Q: What is the target?

A: It is a response regulator from Devosia sp., and the sequence may cover just one domain of the protein. The site is a mostly helical surface with adjoining loops, where hydrophobic and aromatic side chains lie among charged ones.

Q: Here is the target sequence: MTSTILILQNERLYADYVEQMFVELGFTVGGAFCTAGDAKRWLVDHEPDVAVIDAEVQDGDCIELARRLKARGVPFVVYSTVTPIGKSAHPLLSTGTFLKKPANRAALLASVTGVLDGSQA

And here is the starting design, an 83-residue minibinder: NLSDEELEEELEIFRALFKSRERALRFAEFAVKALKNGDKKAYKSFADLKELIKSGDKEKYLKAFDNQKEAFKIVMKKMKENL

Predicted starting complex, target first:
């Protein structure tokens, strides 16, 4: 069976791009969202295997979303232009693996598979 | 800089995205805006593509997209730098 991925990115164009990239890499995309609120709402009824989230999106930072992902044992990659300083260095966001934008397809895949492997040890 | 292989991987992603007219328009609108003060040939390419997508002829705009590798490279750089 394939891994289900939750995607949260600040811009719809980029969310669509990341979604399609992971579809072609063989993932099931549970959802691709531009607000932490929509991602949190989706999590009420669904369980992803992994998430790729921005540090900050249209409705603010993703710290509460990261808290929920951690509480549910969902590993995540923080894929963002924002260097992990200040709010981006928050302990809950730092439990995920940071990958700085831009990254190519291979680097994104490696980060995602890396967090998946670490969580399943 | 994208290698030729990396460029083809990105083209495959966007070719698939472009099967949705809404997503194709979103990309073309970004491209036109990103190129407005830059490469005039690339701007014209994506302005023409945008109009073709609006017409709704999917086979036609996918073919037009496939013929724009150099313009696409410029837009991909802008997208990855800014989004």
């Amino acid at each position: 069976m394939t891994s289900t991925i939750l995607i949260l990115q600040n811009e719809r164009l980029y969310a669509d791009y990341v979604e399609q990239m992971f579809v072609e890499l063989g993932f099931t995309v549970g959802g691709a969202f531009c607000t932490a609120g929509d991602a949190k709402r989706w999590l009420v009824d669904h369980e992803p295997d992994v998430a790729v989230i921005d540090a900050e999106v249209q409705d603010g930072d993703c710290i509460e979303l990261a808290r929920r992902l951690k509480a549910r044992g969902v590993p995540f990659v923080v894929y963002s232009t924002v260097t992990p300083i200040g709010k981006s260095a928050h302990p809950l966001l730092s439990t995920g693996t940071f990958l700085k934008k831009p990254a190519n397809r291979a680097a994104l895949l490696a980060s995602v598979t890396g967090v998946l492997d670490g969580s399943q040890a | 800089n994208l290698s030729d292989e990396e460029l083809e991987e990105e083209l495959e992603i966007f070719r698939a995205l472009f099967k949705s007219r809404e997503r194709a328009l979103r990309f073309a609108e970004f491209a036109v805006k990103a190129l407005k003060n830059g490469d005039k040939k690339a701007y014209k390419s994506f302005a023409d593509l945008k109009e073709l997508i609006k017409s709704g002829d999917k086979e036609k705009y996918l073919k037009a997209f496939d013929n724009q590798k150099e313009a696409f490279k410029i837009v991909m750089k802008k997208m990855k730098e800014n989004l």

Which residues form the site, and what kind of evidence describes the mutants?

A: The target's helices supply R12, L13, Y14, D16, Y17, E19, Q20, M21, E24 and R105, and its loops supply E11 and K101 through N104. The binder meets them mainly with helices 1, 2 and 4. All structures, and every rise, fall or lack of change in binding, are computed rather than measured. Each mutant is compared with the parent, meaning the best design so far.

Q: What does R26->G do in the binder's helix 2?

A: Computed binding goes down. R26 lies against the target's R12 and L13 and forms a salt bridge with its D16, whereas glycine keeps no lasting contact. Losing those interactions probably explains the drop, and glycine may also loosen the helix.

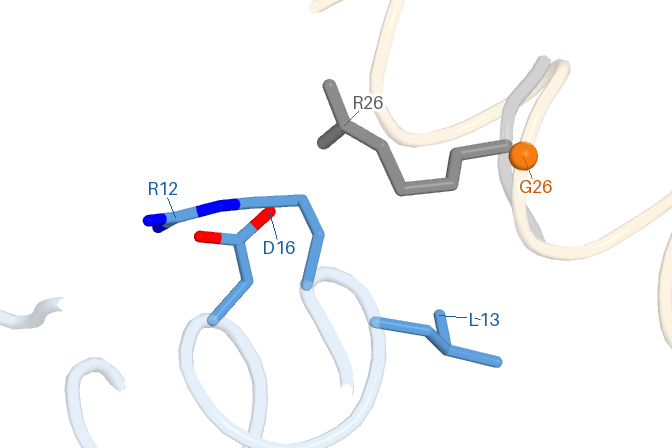
R26->G, with the old side chain in gray, the new residue in orange and target residues R12, L13 and D16 in blue. Dashes in these pictures mark polar contacts in a single prediction; only those that persist from model to model count as bonds in the text.

Q: What about F30->V, one turn along that helix?

A: Computed binding falls sharply. Valine still touches the target's L13, as phenylalanine does, but the binder's L83 loses L13 and its M79 loses the target's Y17. The large ring may help hold the surrounding hydrophobic cluster in place.

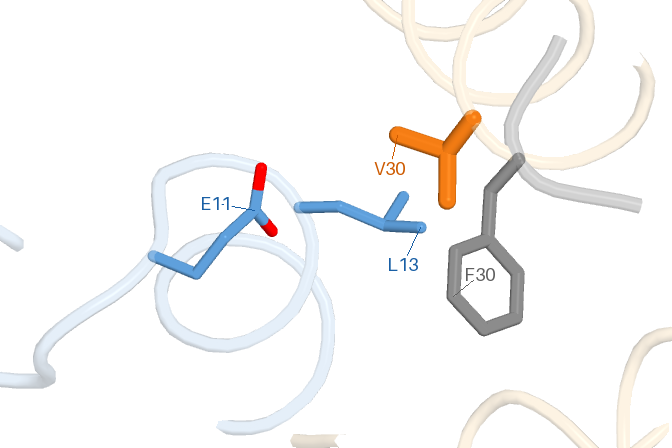
F30->V beside target residues E11 and L13.

Q: And A16->T, in helix 1?

A: Computed binding stays about level, so the substitution is not kept. Either side chain rests against the target's Q20, which suggests room for a slightly larger group. Other contacts shift, including a new salt bridge from binder E9 to target R105, with no net benefit.

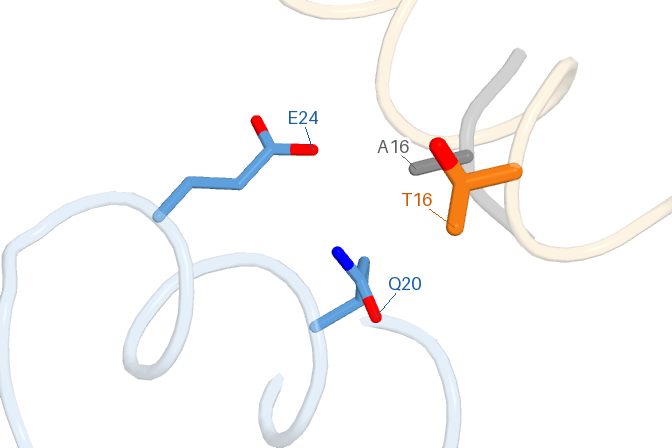
A16->T with target residues Q20 and E24.

Q: How does E12->I fare, also in helix 1?

A: Computed binding goes up, and this mutant becomes the parent. The binder's E12 puts a negative charge close to the target's E24, while isoleucine only grazes that residue. The gain probably comes more from removing repulsion than from new packing.

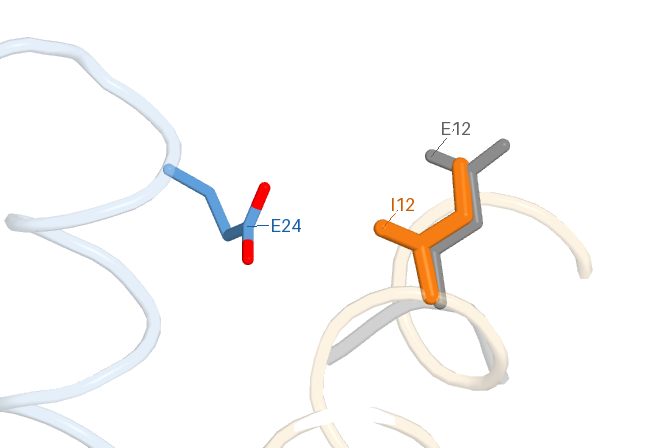
E12->I next to target residue E24.

Q: What happens with Y43->F, in helix 3?

A: Computed binding is essentially unchanged, and the parent keeps Y43. Neither ring has a persistent contact with the target, so the tyrosine hydroxyl appears to matter little to the interface.

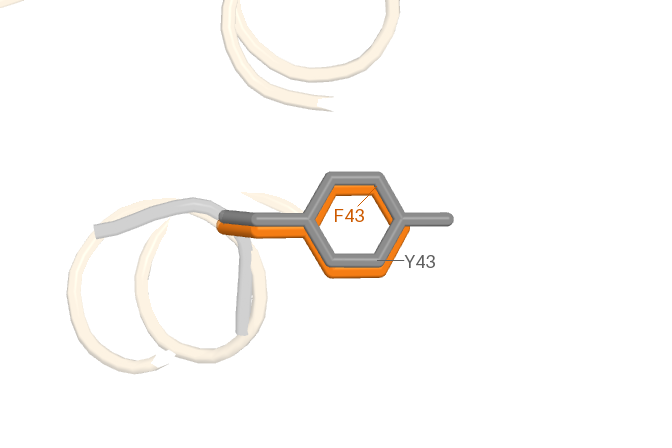
Y43->F, with no target residue near enough to be drawn.

Q: What does R23->Q do in helix 2?

A: It sends computed binding far down. R23 forms salt bridges with the target's D16 and E19. Glutamine still touches D16 and hydrogen-bonds to the target's E19 and Q20, but the binder's A16, R26 and M76 lose packing contacts. Neutral hydrogen bonds seem a poor replacement for a positive charge at this acidic patch.

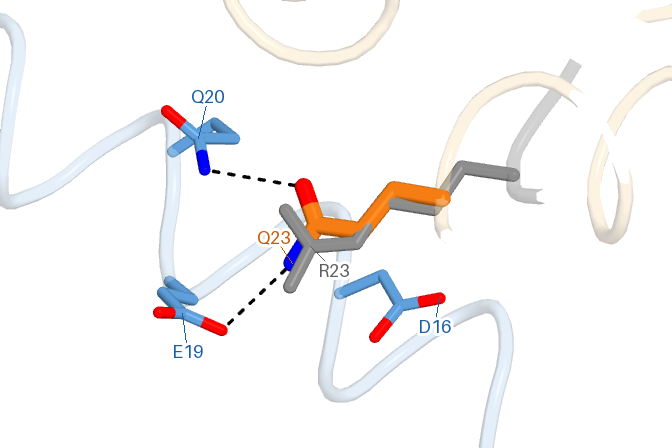
R23->Q with target residues D16, E19 and Q20.

Q: And M79->V, in helix 4?

A: Computed binding drops steeply. M79 reaches in among the target's L13, Y14 and Y17, while the shorter, branched valine holds none of them. The binder's M76 also loses Y17. This hydrophobic patch apparently needs a side chain with more reach.

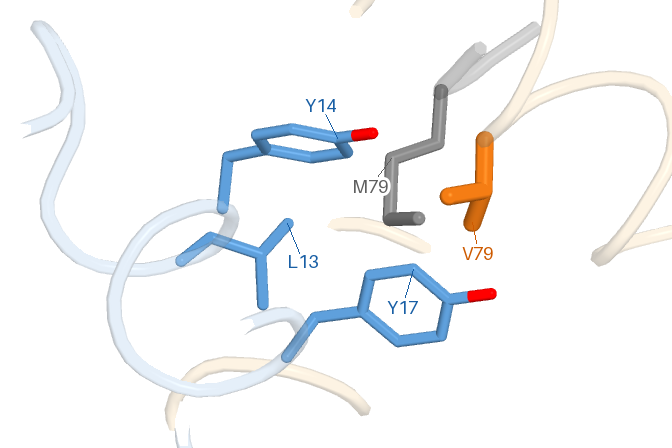
M79->V with target residues L13, Y14 and Y17.

Q: What comes of E6->D, in helix 1?

A: Computed binding goes down. Both acids only brush the target's N104, and binder K80 even gains a hydrogen bond to target Y17, so the contacts do not explain the loss. Aspartate's weaker preference for helices is one possible cause.

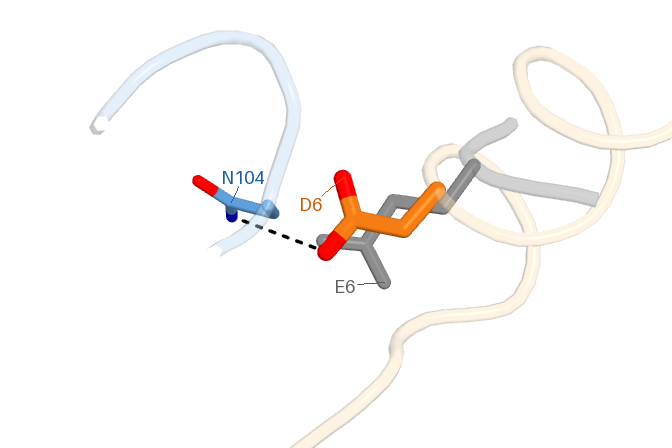
E6->D near target residue N104.

Q: How about E10->Q, in the same helix?

A: Computed binding goes down a long way. E10 lies against the target's Y17 and hydrogen-bonds to it; glutamine keeps the contact but loses the bond. The binder's M76 and M79 also lose Y17, and its L83 loses the target's E11. The carboxylate, a stronger acceptor than an amide, may hold the tyrosine where the methionines can reach it.

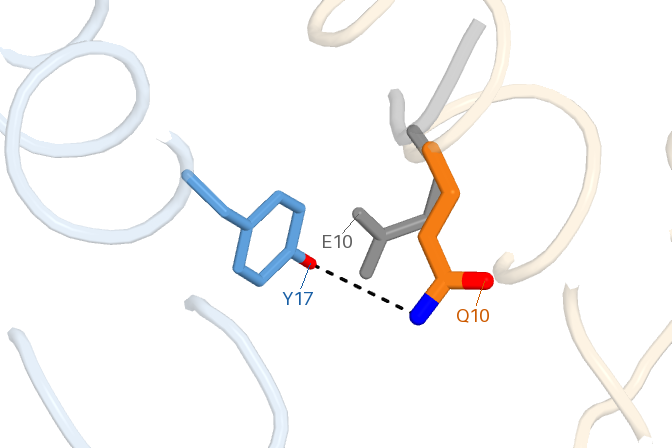
E10->Q beside target residue Y17.

Q: What is the effect of I13->S, a turn further on?

A: It brings computed binding down. I13 nestles against the target's Y17, Q20 and M21. Serine instead hydrogen-bonds to the target's E24 and R105, and binder E10 gains a salt bridge to R105. These polar gains apparently cannot repay the lost hydrophobic packing.

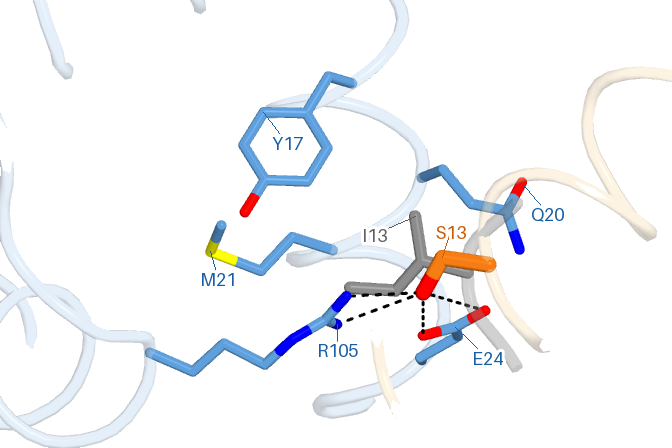
I13->S among target residues Y17, Q20, M21, E24 and R105.

Q: Back at the binder's position 10, what about E10->W?

A: Computed binding goes down. Like glutamate, tryptophan touches and hydrogen-bonds to the target's Y17, and it adds contact with the target's Y14. However, binder M76 and M79 lose Y17, and binder R23 loses its salt bridge to target D16. The bulky ring seems to make its contacts at the expense of others.

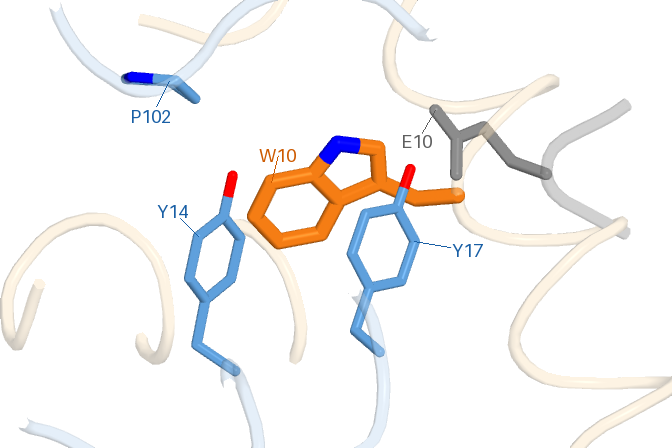
E10->W with target residues Y14, Y17 and P102.

Q: And R26->W, in helix 2?

A: There is a large fall in computed binding. Tryptophan keeps arginine's contact with the target's R12 but gives up L13 and the salt bridge to D16. Taken with the glycine mutant, this suggests that the position needs a long, positive side chain, for which bulk is no substitute.

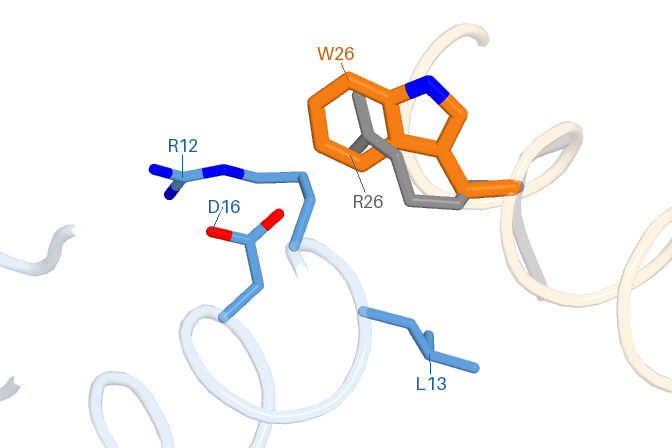
R26->W with target residues R12, L13 and D16.

Q: What does E9->M do in helix 1?

A: Computed binding holds roughly steady, and E9 stays. In the parent, E9 leans on the target's R105 and forms a salt bridge with it; methionine keeps only the packing. That bridge may be worth little, as is common for charge pairs exposed to water.

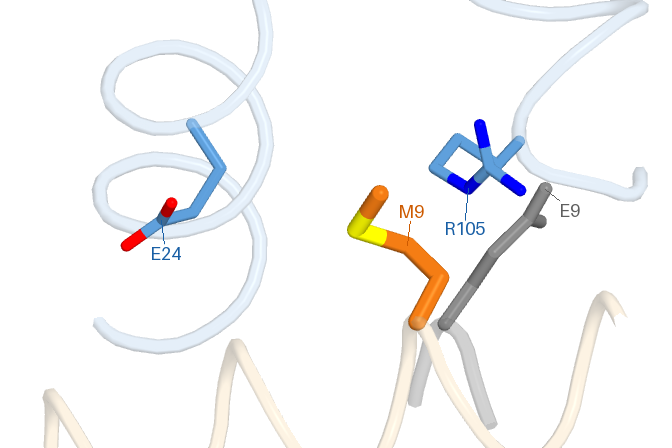
E9->M with target residues E24 and R105.

Q: How does M79->Y fare in helix 4?

A: Computed binding goes down heavily. Tyrosine reaches the target's L13 and Y14 but misses Y17, which methionine also contacts. Binder M76 loses Y17 too, and binder L83 loses the target's E11 and L13. With valine apparently too short and tyrosine too bulky or rigid, methionine's flexible chain looks well matched to this spot.

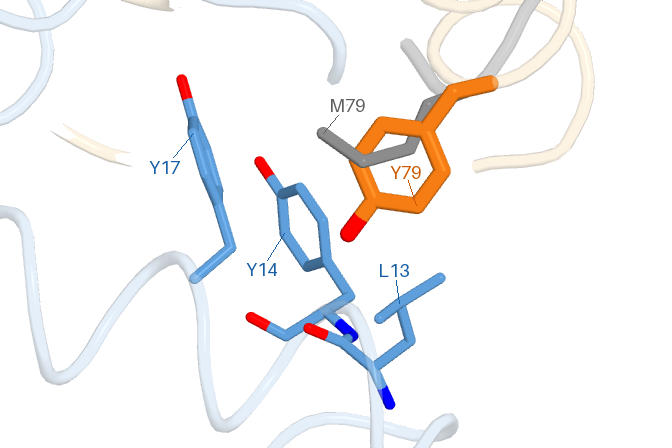
M79->Y beside target residues L13, Y14 and Y17.

Q: What about L17->G, in helix 1?

A: Computed binding drops markedly. The binder's L17 sits against the target's D16 and Q20, while glycine hardly reaches Q20. Despite some new contacts elsewhere, binder E10 loses its hydrogen bond to target Y17, and binder R23 its salt bridge to D16. A gap and a more flexible helix could both contribute.

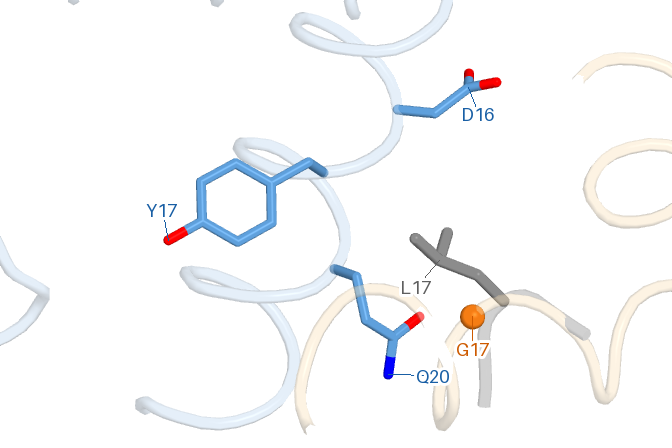
L17->G with target residues D16, Y17 and Q20.

Q: And A71->L, in helix 4?

A: Computed binding goes down. Neither residue has a sustained contact with the target, so direct contacts give no explanation. Binder M76 loses the target's Y17 while binder L2 and K80 gain contacts, which may mean that the larger side chain shifts the helices.

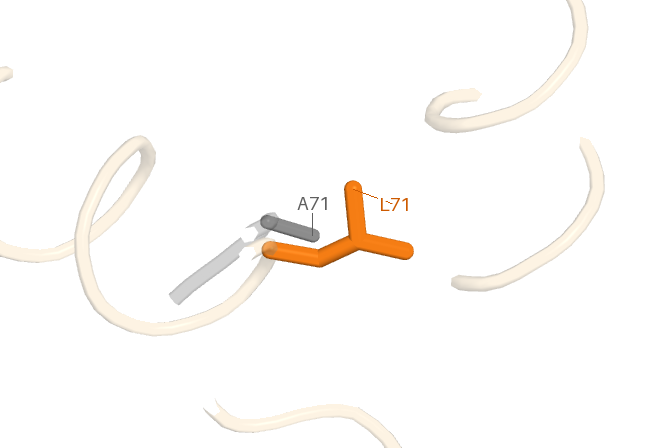
A71->L, with no target residue close enough to show.

Q: What happens with I13->H, in helix 1?

A: Computed binding falls a great deal. The mutant cannot be placed reliably on the target, so there are no new contacts to compare with isoleucine's hold on the target's Y17, Q20 and M21. Together with serine, it suggests that polar side chains suit this position poorly.

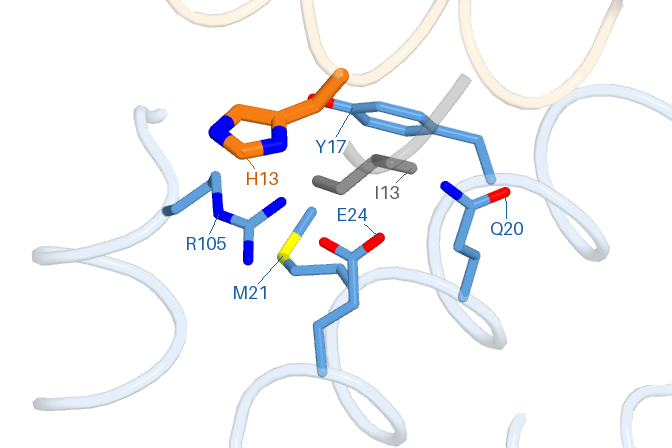
I13->H with target residues Y17, Q20, M21, E24 and R105.

Q: What about its neighbor, with F14->Y?

A: Computed binding goes down sharply. Both rings contact the target's Y17, but in the mutant binder M76 and M79 lose Y17 and binder L83 loses the target's L13. The added hydroxyl may crowd a tight, nonpolar space and disturb helix 4.

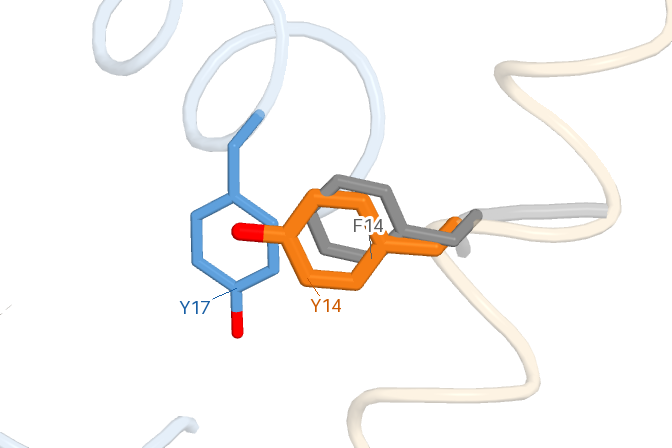
F14->Y beside target residue Y17.

Q: And F14->L, at the same position?

A: Computed binding goes up, making this mutant the parent. Leucine only skims the target's Y17, where phenylalanine rests against it. Binder L2 and E6 gain packing with the target's N104, and binder E10 gains a hydrogen bond to the backbone of target R105, although packing is lost between E10 and Y17 and between binder L17 and target Q20. A smaller hydrophobic residue may let helix 1 settle toward the target's loop, which would also fit the result with the larger tyrosine.

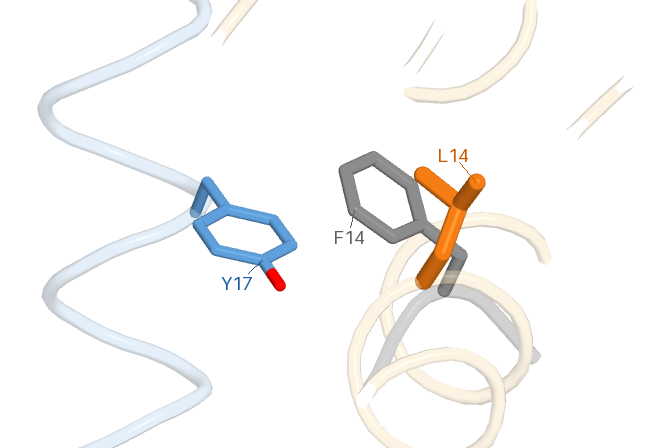
F14->L beside target residue Y17.

Q: Which design is best overall?

A: It is E12->I/F14->L, whose computed binding is above that of the starting design and whose interface is predicted with confidence. Its sequence is: NLSDEELEEELIILRALFKSRERALRFAEFAVKALKNGDKKAYKSFADLKELIKSGDKEKYLKAFDNQKEAFKIVMKKMKENL

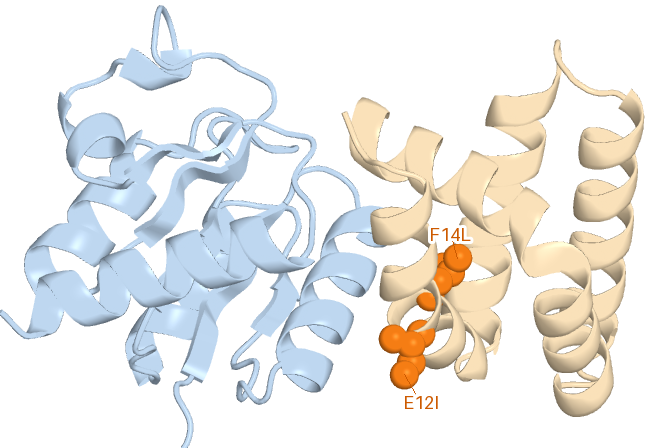
The whole final complex, with the target in pale blue, the binder in pale orange and the side chains of E12->I/F14->L as orange spheres.

Q: What does this target want from a binder?

A: The predictions favor a closely fitted hydrophobic cover for the target's L13, Y14, Y17 and M21. On the binder, that means a nonpolar I13, a large ring at F30 and a long, flexible M79, with L17 alongside. F27, M76 and L83 also contact this patch, though no mutant tests them. At binder position 14, leucine is favored over either aromatic ring.

Around that core, the predictions favor positive R23 and R26 facing the target's acidic D16 and E19 patch, and glutamate at binder position 10 to hydrogen-bond with the target's Y17. They also prefer uncharged isoleucine at position 12, near the target's E24, and glutamate over aspartate at position 6. Binder positions 9, 16 and 43 tolerate the one substitution tried at each.

They disfavor a negative charge at position 12, polar residues at 13, glycine in place of helical contact residues, a short or aromatic side chain at 79, and added bulk at 10, 14 or 71. A new hydrogen bond or contact often fails to raise computed binding when it comes at the cost of existing packing or the salt bridges to the target's acidic patch.